# Nanobody variants against an MbcA/ParS/Xre family antitoxin

The binder covered a mostly helical surface on an MbcA/ParS/Xre antitoxin family protein from Oceanospirillales. Small and branched nonpolar side chains made up much of this patch, bordered by acidic residues and arginines.

Target sequence, possibly a single domain: MTSTNAREVPDEALVLGTAIANLRPLLDLTHAELHKIIGRDRKTIARSGIEPASPSGQLATLLIRVYRSAHVLMGDDNGVIHWLNTRNKAFGRQPKELLFTTQGLVSVVSYLDAHRGKV

Starting nanobody: QVQLVESGGGLVQAEGSLRLSCLVSGDTGDAYLMGWYRQAPGKQREFVARILVSGYISYADSVRGRFTISKDNSKKTLYLQMGSLQPEDTAVYYCRLSSVGDYWGQGTQVTVSS

All structures and binding effects here were computed rather than measured, and may be mistaken. Numbering runs sequentially along each chain, not by an antibody scheme. Every mutation was in the binder, and each variant was compared with the baseline, the best design up to that point.

## 1. p.Gly29Ser + p.Tyr56Phe + p.Ile57Thr

Gly29 in CDR1 grazed target Ile64, Arg65 and Arg68. In CDR2, Tyr56 brushed target Asn22, and Ile57 had no lasting contact.

Predicted affinity decreased sharply, and no reliable placement emerged. Such light original contacts did not explain the loss.

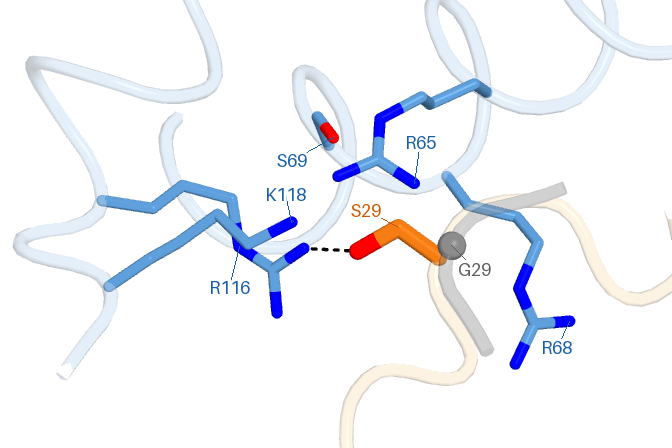
Close-up of p.Gly29Ser near target Arg65, Arg68 and Arg116, with old side chains gray, new ones orange and target residues blue. The close-ups each come from a single predicted structure, whose polar contacts are dashed; the discussion ignores those that don't recur across predictions.

## 2. p.Gly29Lys + p.Tyr32Ile + p.Ser99Arg

Gly29 lay by the target's arginines, while Tyr32 in CDR1 rested against target Val15, Leu16, Ala19 and Ile64. Ser99 in CDR3 skimmed target Pro52 and Thr61.

The variant came out far behind in the prediction, its position uncertain. Isoleucine may have covered less of the nonpolar patch than the ring, and lysine may have been repelled by the arginines.

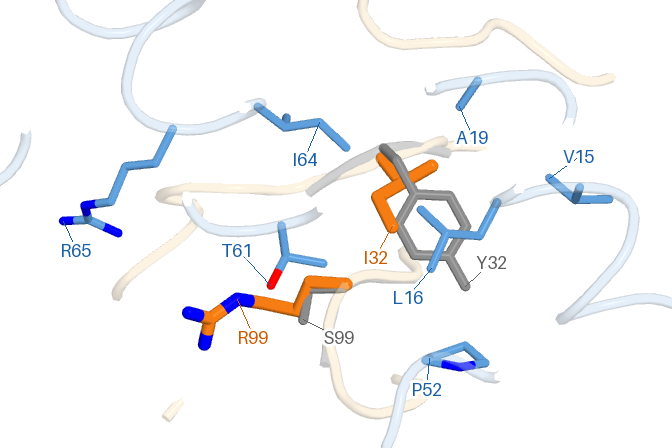
Overlay of p.Tyr32Ile + p.Ser99Arg on the baseline pose, near target Val15, Leu16, Pro52 and Thr61.

## 3. p.Gly29Ser + p.Tyr32Phe + p.Leu52Gly

Besides lightly engaged Gly29, this changed Tyr32 on the nonpolar patch and CDR2's Leu52, which leaned on target Thr18 and Ala19.

Computed binding went down steeply, with no dependable docking. Phenylalanine kept the ring, but glycine removed the entire leucine side chain, plausibly leaving a gap against the helix.

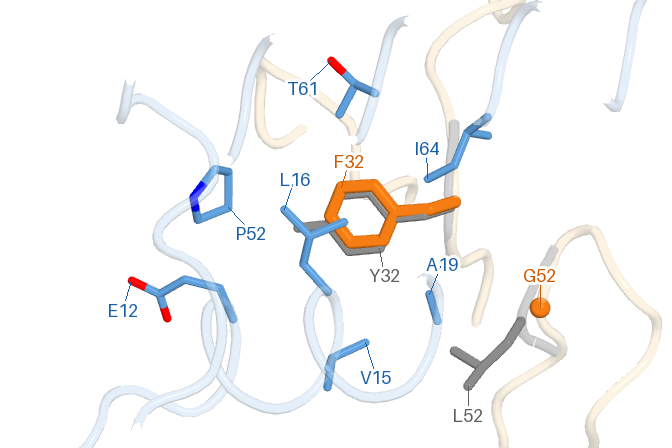
Overlay of p.Tyr32Phe + p.Leu52Gly on the baseline pose, near target Val15, Leu16, Ala19 and Ile64.

## 4. p.Thr28Ile + p.Gly29Asp + p.Ser54His

Thr28 in CDR1 hydrogen-bonded through its backbone to target Arg68, next to Gly29. Ser54 in CDR2 sat against target Asn22.

The combination was predicted to bind worse. Ile28 kept the backbone bond, Asp29 formed salt bridges with target Arg65 and Arg116, and His54 touched target Asn22 and Leu26. However, binder Val53 lost its packing against target Tyr67. That loss, or the cost of stripping water from charged groups, may have outweighed the gains.

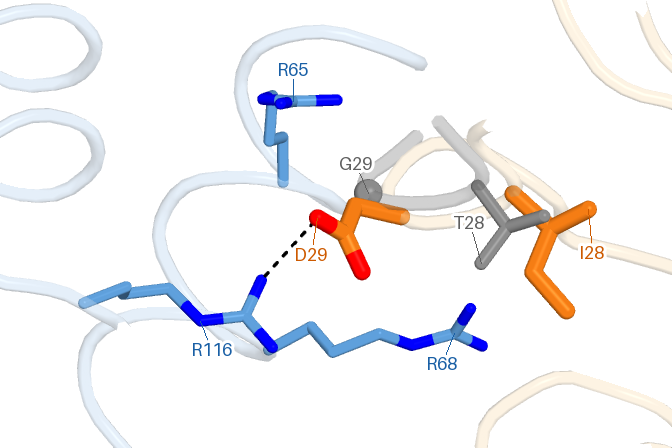
Close-up of p.Gly29Asp + p.Thr28Ile with target Arg65, Arg68 and Arg116.

## 5. p.Gly29Ala + p.Leu52His + p.Ser54Ala

Gly29 made only glancing contacts, Leu52 covered target Thr18 and Ala19, and Ser54 met target Asn22.

These mutations were predicted to weaken binding greatly, and the complex was poorly defined. A polar histidine ring may have been a poor substitute for leucine against small, largely nonpolar side chains.

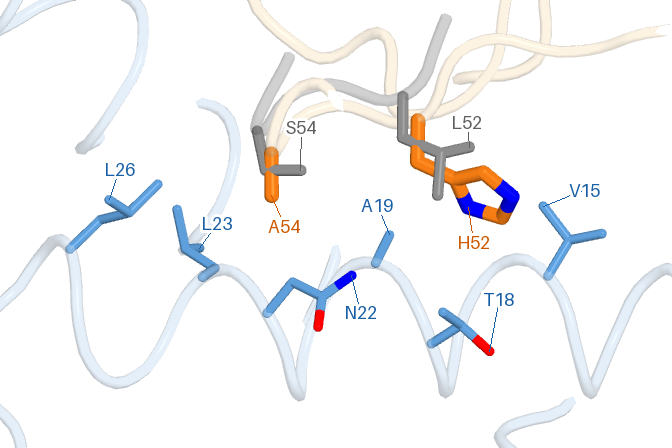
Close-up of p.Leu52His + p.Ser54Ala with target Thr18, Ala19 and Asn22.

## 6. p.Tyr32Trp + p.Arg96Tyr + p.Val100Leu

Tyr32 occupied the nonpolar patch. In CDR3, Arg96 formed a salt bridge with target Asp11, and Val100 pressed on target Thr61.

Predicted affinity fell a long way, leaving no trustworthy arrangement. Tyrosine could not replace arginine's charge, and the two enlarged side chains may have crowded the interface.

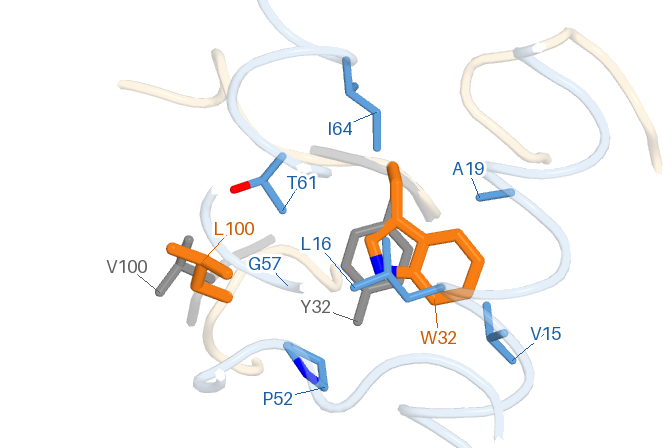
Overlay of p.Tyr32Trp + p.Val100Leu on the baseline pose, near target Val15, Leu16, Pro52 and Thr61.

## 7. p.Gly29Ser + p.Ser54Thr + p.Tyr56Phe

Gly29 bordered target Arg65 and Arg68. Ser54 packed against target Asn22, which Tyr56 only brushed.

The prediction put this variant far behind, without a settled binding mode. It shared p.Gly29Ser and p.Tyr56Phe with variant 1, but neither was isolated, and the contacts offered no clear cause.

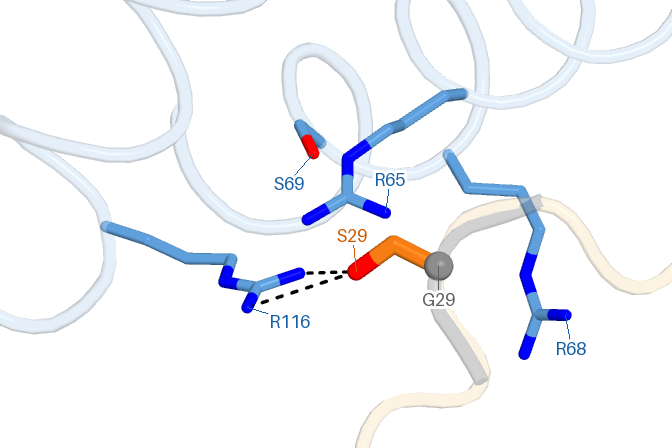
Close-up of p.Gly29Ser with target Arg65, Arg68, Ser69 and Arg116.

## 8. p.Asp30Asn + p.Leu52Val + p.Val53Asp

Asp30 in CDR1 touched target Thr61, and Leu52 lay on target Thr18 and Ala19. Val53 in CDR2 nestled against target Ile64, Tyr67 and Arg68.

Computed binding dropped heavily, and the pose was doubtful. Despite the nearby arginine, aspartate probably suited Val53's largely nonpolar surroundings poorly. Valine also shortened the reach of position 52.

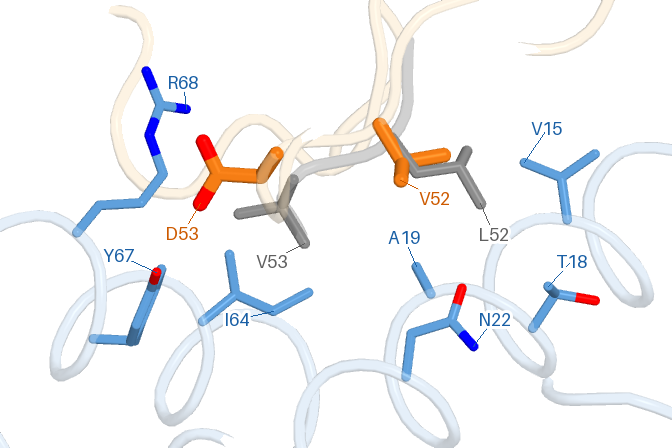
Overlay of p.Leu52Val + p.Val53Asp on the baseline pose, near target Ala19, Ile64, Tyr67 and Arg68.

## 9. p.Thr28Tyr + p.Arg96Lys + p.Val100Ser

Thr28's backbone bonded to target Arg68, Arg96 paired with target Asp11, and Val100 contacted target Thr61.

Much worse binding was predicted, with no convincing fit. Lysine kept the charge but lacked arginine's reach and forked hydrogen-bonding tip, while serine offered less packing surface than valine. Either could have contributed.

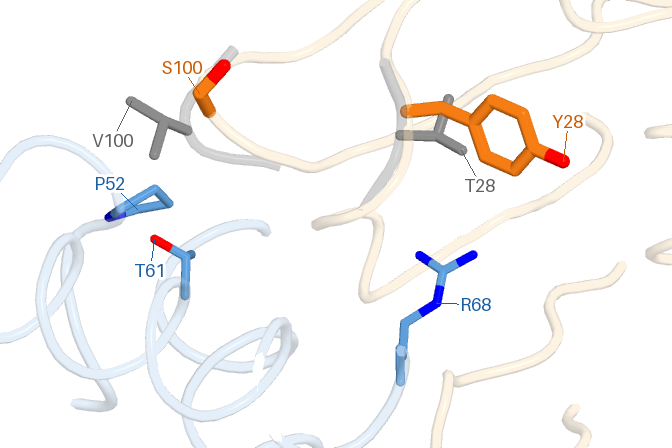
Overlay of p.Val100Ser + p.Thr28Tyr on the baseline pose, near target Pro52, Thr61 and Arg68.

## 10. p.Gly29Ser + p.Leu33Met + p.Ser99Thr

Gly29 skirted target Ile64, Arg65 and Arg68, and Leu33 in CDR1 rested on target Val15. Ser99 grazed target Pro52 and Thr61.

Predicted affinity increased greatly, and this variant became the baseline. Ser29 packed against target Arg65 and hydrogen-bonded to target Arg116. Met33 retained the Val15 contact, while Thr99 just reached target Pro52. Binder Asp30 loosened from target Thr61, and framework Lys71 came near the like-charged target Arg68.

The new hydrogen bond plausibly helped, as might methionine's flexibility. Yet Ser29 had also appeared in variants 1, 3 and 7, so its value apparently depended on the accompanying mutations.

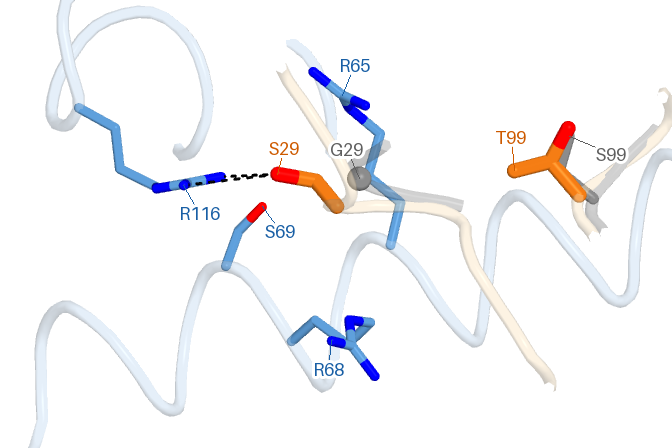
Close-up of p.Gly29Ser + p.Ser99Thr, with target Arg65, Arg68 and Arg116 drawn.

## 11. p.Ser29Leu + p.Arg50Phe + p.Leu52Ser

Ser29 bonded to target Arg116, and Leu52 covered target Thr18 and Ala19. Arg50 in CDR2 paired with target Asp11 and lay against target Val15.

The set was predicted to weaken binding severely and could not be placed with confidence. Removing a hydroxyl, a positive charge and a nonpolar side chain probably undermined several anchors together.

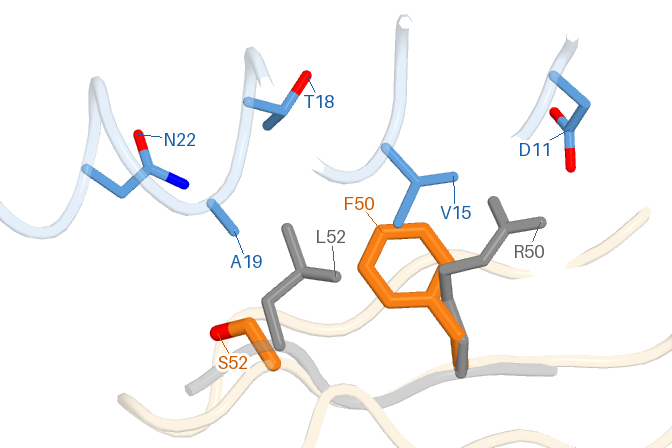
Overlay of p.Leu52Ser + p.Arg50Phe on the baseline pose, near target Asp11, Val15, Thr18 and Ala19.

## 12. p.Ser29Gly + p.Leu52Phe + p.Thr99Ile

Ser29 engaged target Arg65 and Arg116, Leu52 met target Thr18 and Ala19, and Thr99 skimmed target Pro52.

This one finished far behind in the prediction, its orientation unresolved. Glycine could not supply serine's side-chain hydrogen bond, and phenylalanine may have been too bulky for leucine's place.

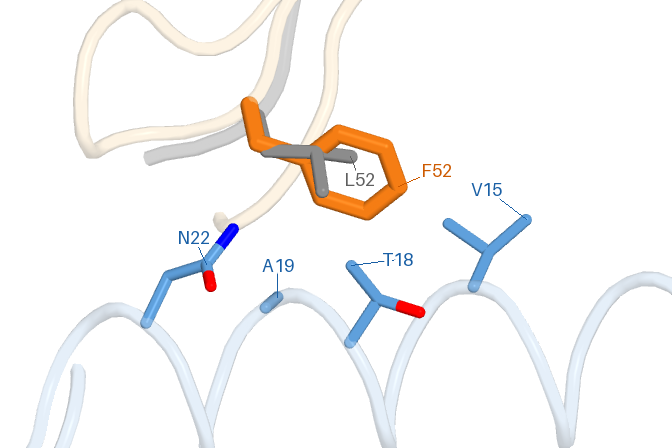
Overlay of p.Leu52Phe on the baseline pose, near target Val15, Thr18, Ala19 and Asn22.

## 13. p.Asp30Lys + p.Ala31Asp + p.Leu52Ile

Asp30 lightly touched target Thr61, Ile64, Arg65 and Arg68. Ala31's backbone hydrogen-bonded to that same Arg68, and Leu52 lay on target Thr18 and Ala19.

Computed binding went far down, and no credible complex resulted. Lysine put positive charge near the arginines, and aspartate may have been hard to accommodate in alanine's small space.

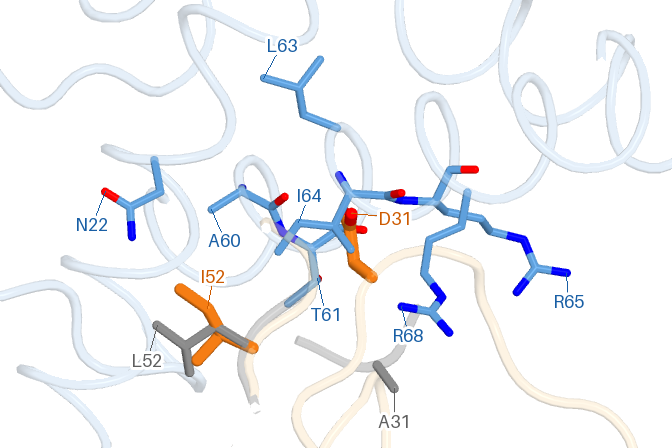
Overlay of p.Leu52Ile + p.Ala31Asp on the baseline pose, near target Asn22, Thr61, Ile64 and Arg68.

## 14. p.Asp27Glu + p.Asp30Thr + p.Tyr32Arg

In this baseline, CDR1's Asp27 formed salt bridges with target Arg65 and Lys118. Asp30 hovered by target Thr61, and Tyr32 covered the nonpolar patch.

The variant was predicted to bind much worse, with its docking left uncertain. Glutamate preserved the charge, so arginine on a nonpolar surface seemed the likelier problem, though it was not tested alone.

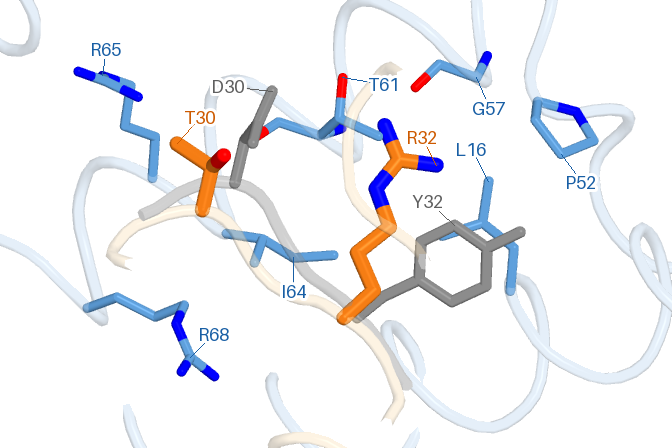
Overlay of p.Tyr32Arg + p.Asp30Thr on the baseline pose, near target Leu16, Thr61, Ile64 and Arg65.

## 15. p.Ser29Pro + p.Tyr32Arg + p.Tyr56Arg

Ser29 bonded to target Arg116, Tyr32 packed around target Val15 and Leu16, and Tyr56 grazed target Thr18 and Asn22.

A large decrease in predicted affinity followed, without a well-defined pose. Proline removed the hydroxyl and may have distorted CDR1, while arginine again brought charge to the nonpolar patch.

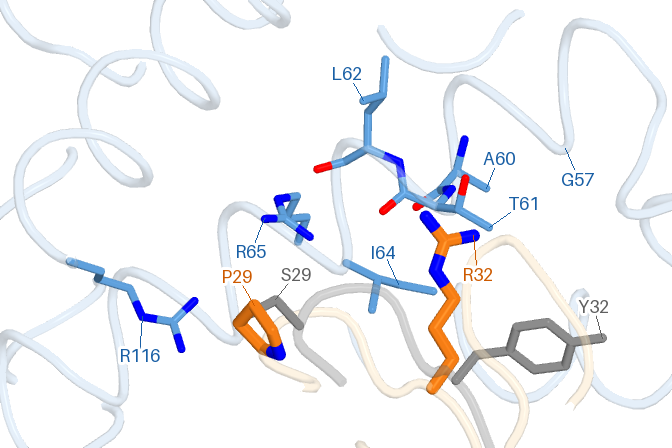
Overlay of p.Tyr32Arg + p.Ser29Pro on the baseline pose, near target Thr61, Ile64, Arg65 and Arg116.

## 16. p.Ser29Lys + p.Tyr32Lys + p.Leu52Ile

Ser29 faced target Arg65 and Arg116, while Tyr32 and Leu52 both leaned on the target helix at Ala19.

These changes were predicted to weaken binding drastically, and placement was unreliable. One lysine probably met like charges and the other a hydrophobic surface, obscuring any effect of the isoleucine.

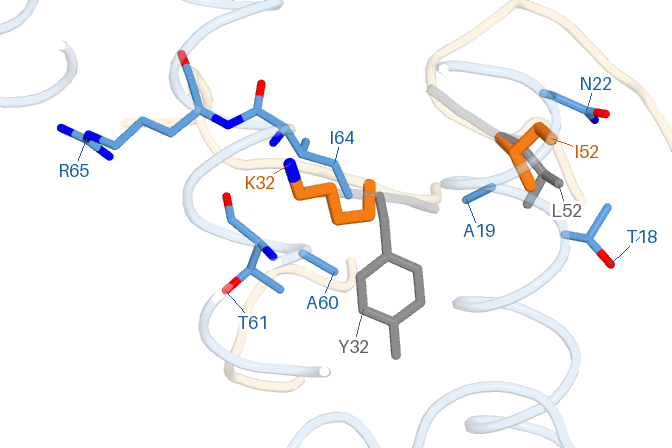
Overlay of p.Tyr32Lys + p.Leu52Ile on the baseline pose, near target Thr18, Ala19, Thr61 and Ile64.

## 17. p.Ser29Arg + p.Asp30Gly + p.Arg50Asn

Ser29 and Asp30 sat beside the target's arginines, and Arg50 made its salt bridge with target Asp11.

Computed binding declined steeply, with no secure fit. Charge matching likely suffered on both sides: CDR1 became more positive near a basic region, and CDR2 lost a positive charge near an acidic one.

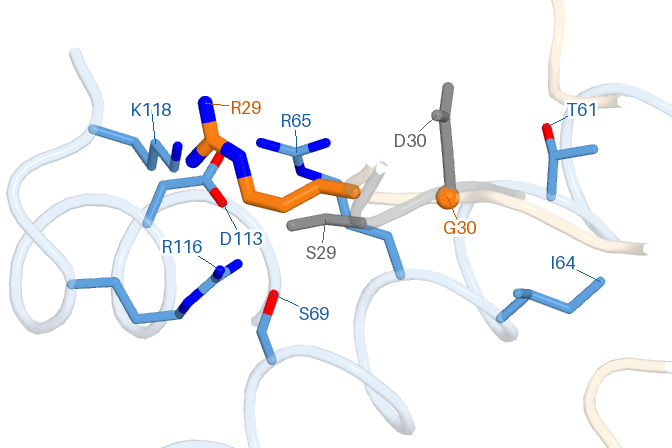
Overlay of p.Ser29Arg + p.Asp30Gly on the baseline pose, near target Thr61, Arg65, Arg116 and Lys118.

## 18. p.Val100Thr + p.Gly101Arg + p.Asp102Ala

All three positions lay in CDR3. Val100 packed against target Thr61, whereas Gly101 and Asp102 made no persistent target contact.

The variant came out ahead in the prediction and was carried forward as the baseline. Thr100 touched target Pro52 and Gln58 as well as Thr61, while Arg101 and Ala102 remained unengaged. Binder Asp30 regained target Thr61, and binder Tyr32 traded target Ile64 for Pro52.

Threonine kept valine's branched shape and added a hydroxyl, which may have suited this partly polar edge. Its two neighbors could also have helped by altering loop shape or charge.

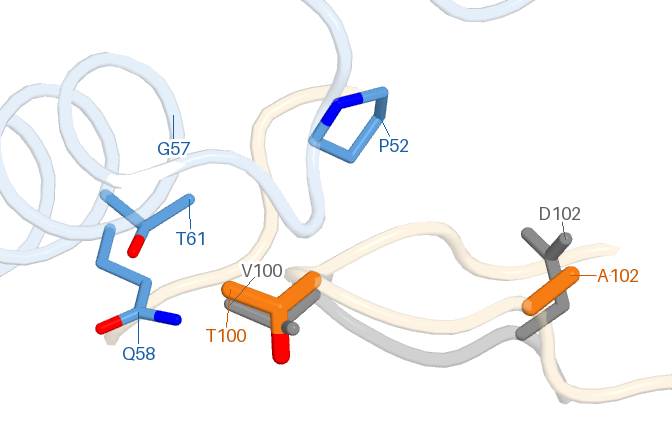
Close-up of p.Val100Thr + p.Asp102Ala with target Pro52, Gly57, Gln58 and Thr61.

## 19. p.Ser29Gly + p.Leu52Phe + p.Tyr56Ile

Ser29 held target Arg65 and Arg116, Leu52 rested on target Thr18 and Ala19, and Tyr56 brushed target Asn22.

Predicted affinity decreased greatly. Gly29 made a backbone hydrogen bond to target Arg68 in place of serine's contacts. Phe52 additionally reached target Val15, and Ile56 packed against target Asn22. Binder Tyr32 returned to target Ile64, both it and Thr100 lost target Pro52, and binder Lys71 left target Arg68.

Losing the Arg116 bond and the Pro52 packing may have cost more than the new contacts supplied. Variant 12 had also paired Gly29 with Phe52, so their effects remained entangled.

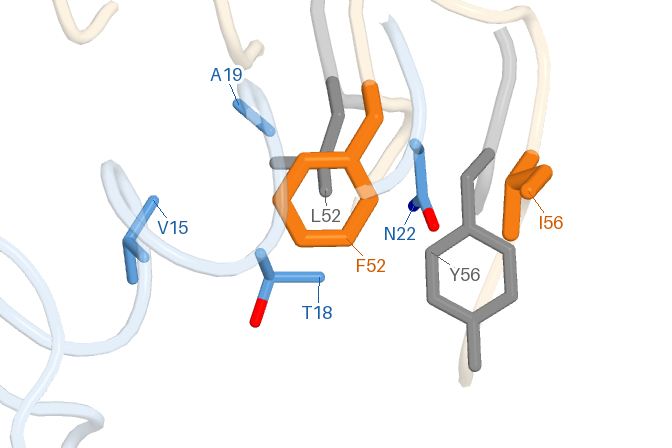
Close-up of p.Leu52Phe + p.Tyr56Ile with target Val15, Thr18, Ala19 and Asn22.

## The final design and what the predictions favored

The best design was variant 18, carrying p.Gly29Ser + p.Leu33Met + p.Ser99Thr + p.Val100Thr + p.Gly101Arg + p.Asp102Ala. It was predicted to bind far better than the starting nanobody, with a confidently modelled interface.

Final sequence: QVQLVESGGGLVQAEGSLRLSCLVSGDTSDAYMMGWYRQAPGKQREFVARILVSGYISYADSVRGRFTISKDNSKKTLYLQMGSLQPEDTAVYYCRLSTTRAYWGQGTQVTVSS

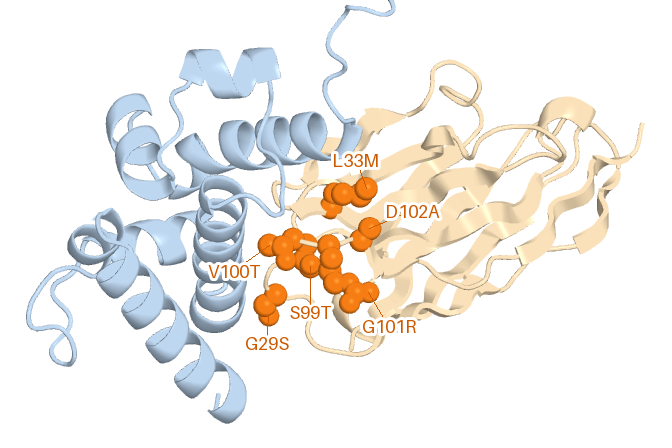
The whole final complex, target pale blue and binder pale orange, with side chains that differ from the start as orange spheres.

Because mutations always came in groups, the preferences at single positions remained inferences. At the center, the predictions favored nonpolar packing: binder Tyr32 on target Val15, Leu16, Ala19 and Pro52, Met33 on target Val15, Leu52 on target Thr18 and Ala19, and Val53 against target Ile64, Tyr67 and Arg68. Every variant replacing Tyr32 or Leu52 fell far behind.

On the target's basic side, they favored acidic Asp27 opposite Arg65, a small hydroxyl at binder position 29 for Arg116, and a backbone bond from binder Ala31 to Arg68. On its acidic side, they favored binder arginines, with Arg50 paired to Asp11 and Arg96, in the final model, to Glu12. At the edges, small polar side chains fitted: binder Ser54 by target Asn22, and binder Thr100 by target Pro52, Gln58 and Thr61.

The predictions argued against positive charge at binder positions 29 and 30, charged residues in the nonpolar center, replacing Arg50 or Arg96, and adding contacts at the expense of existing packing.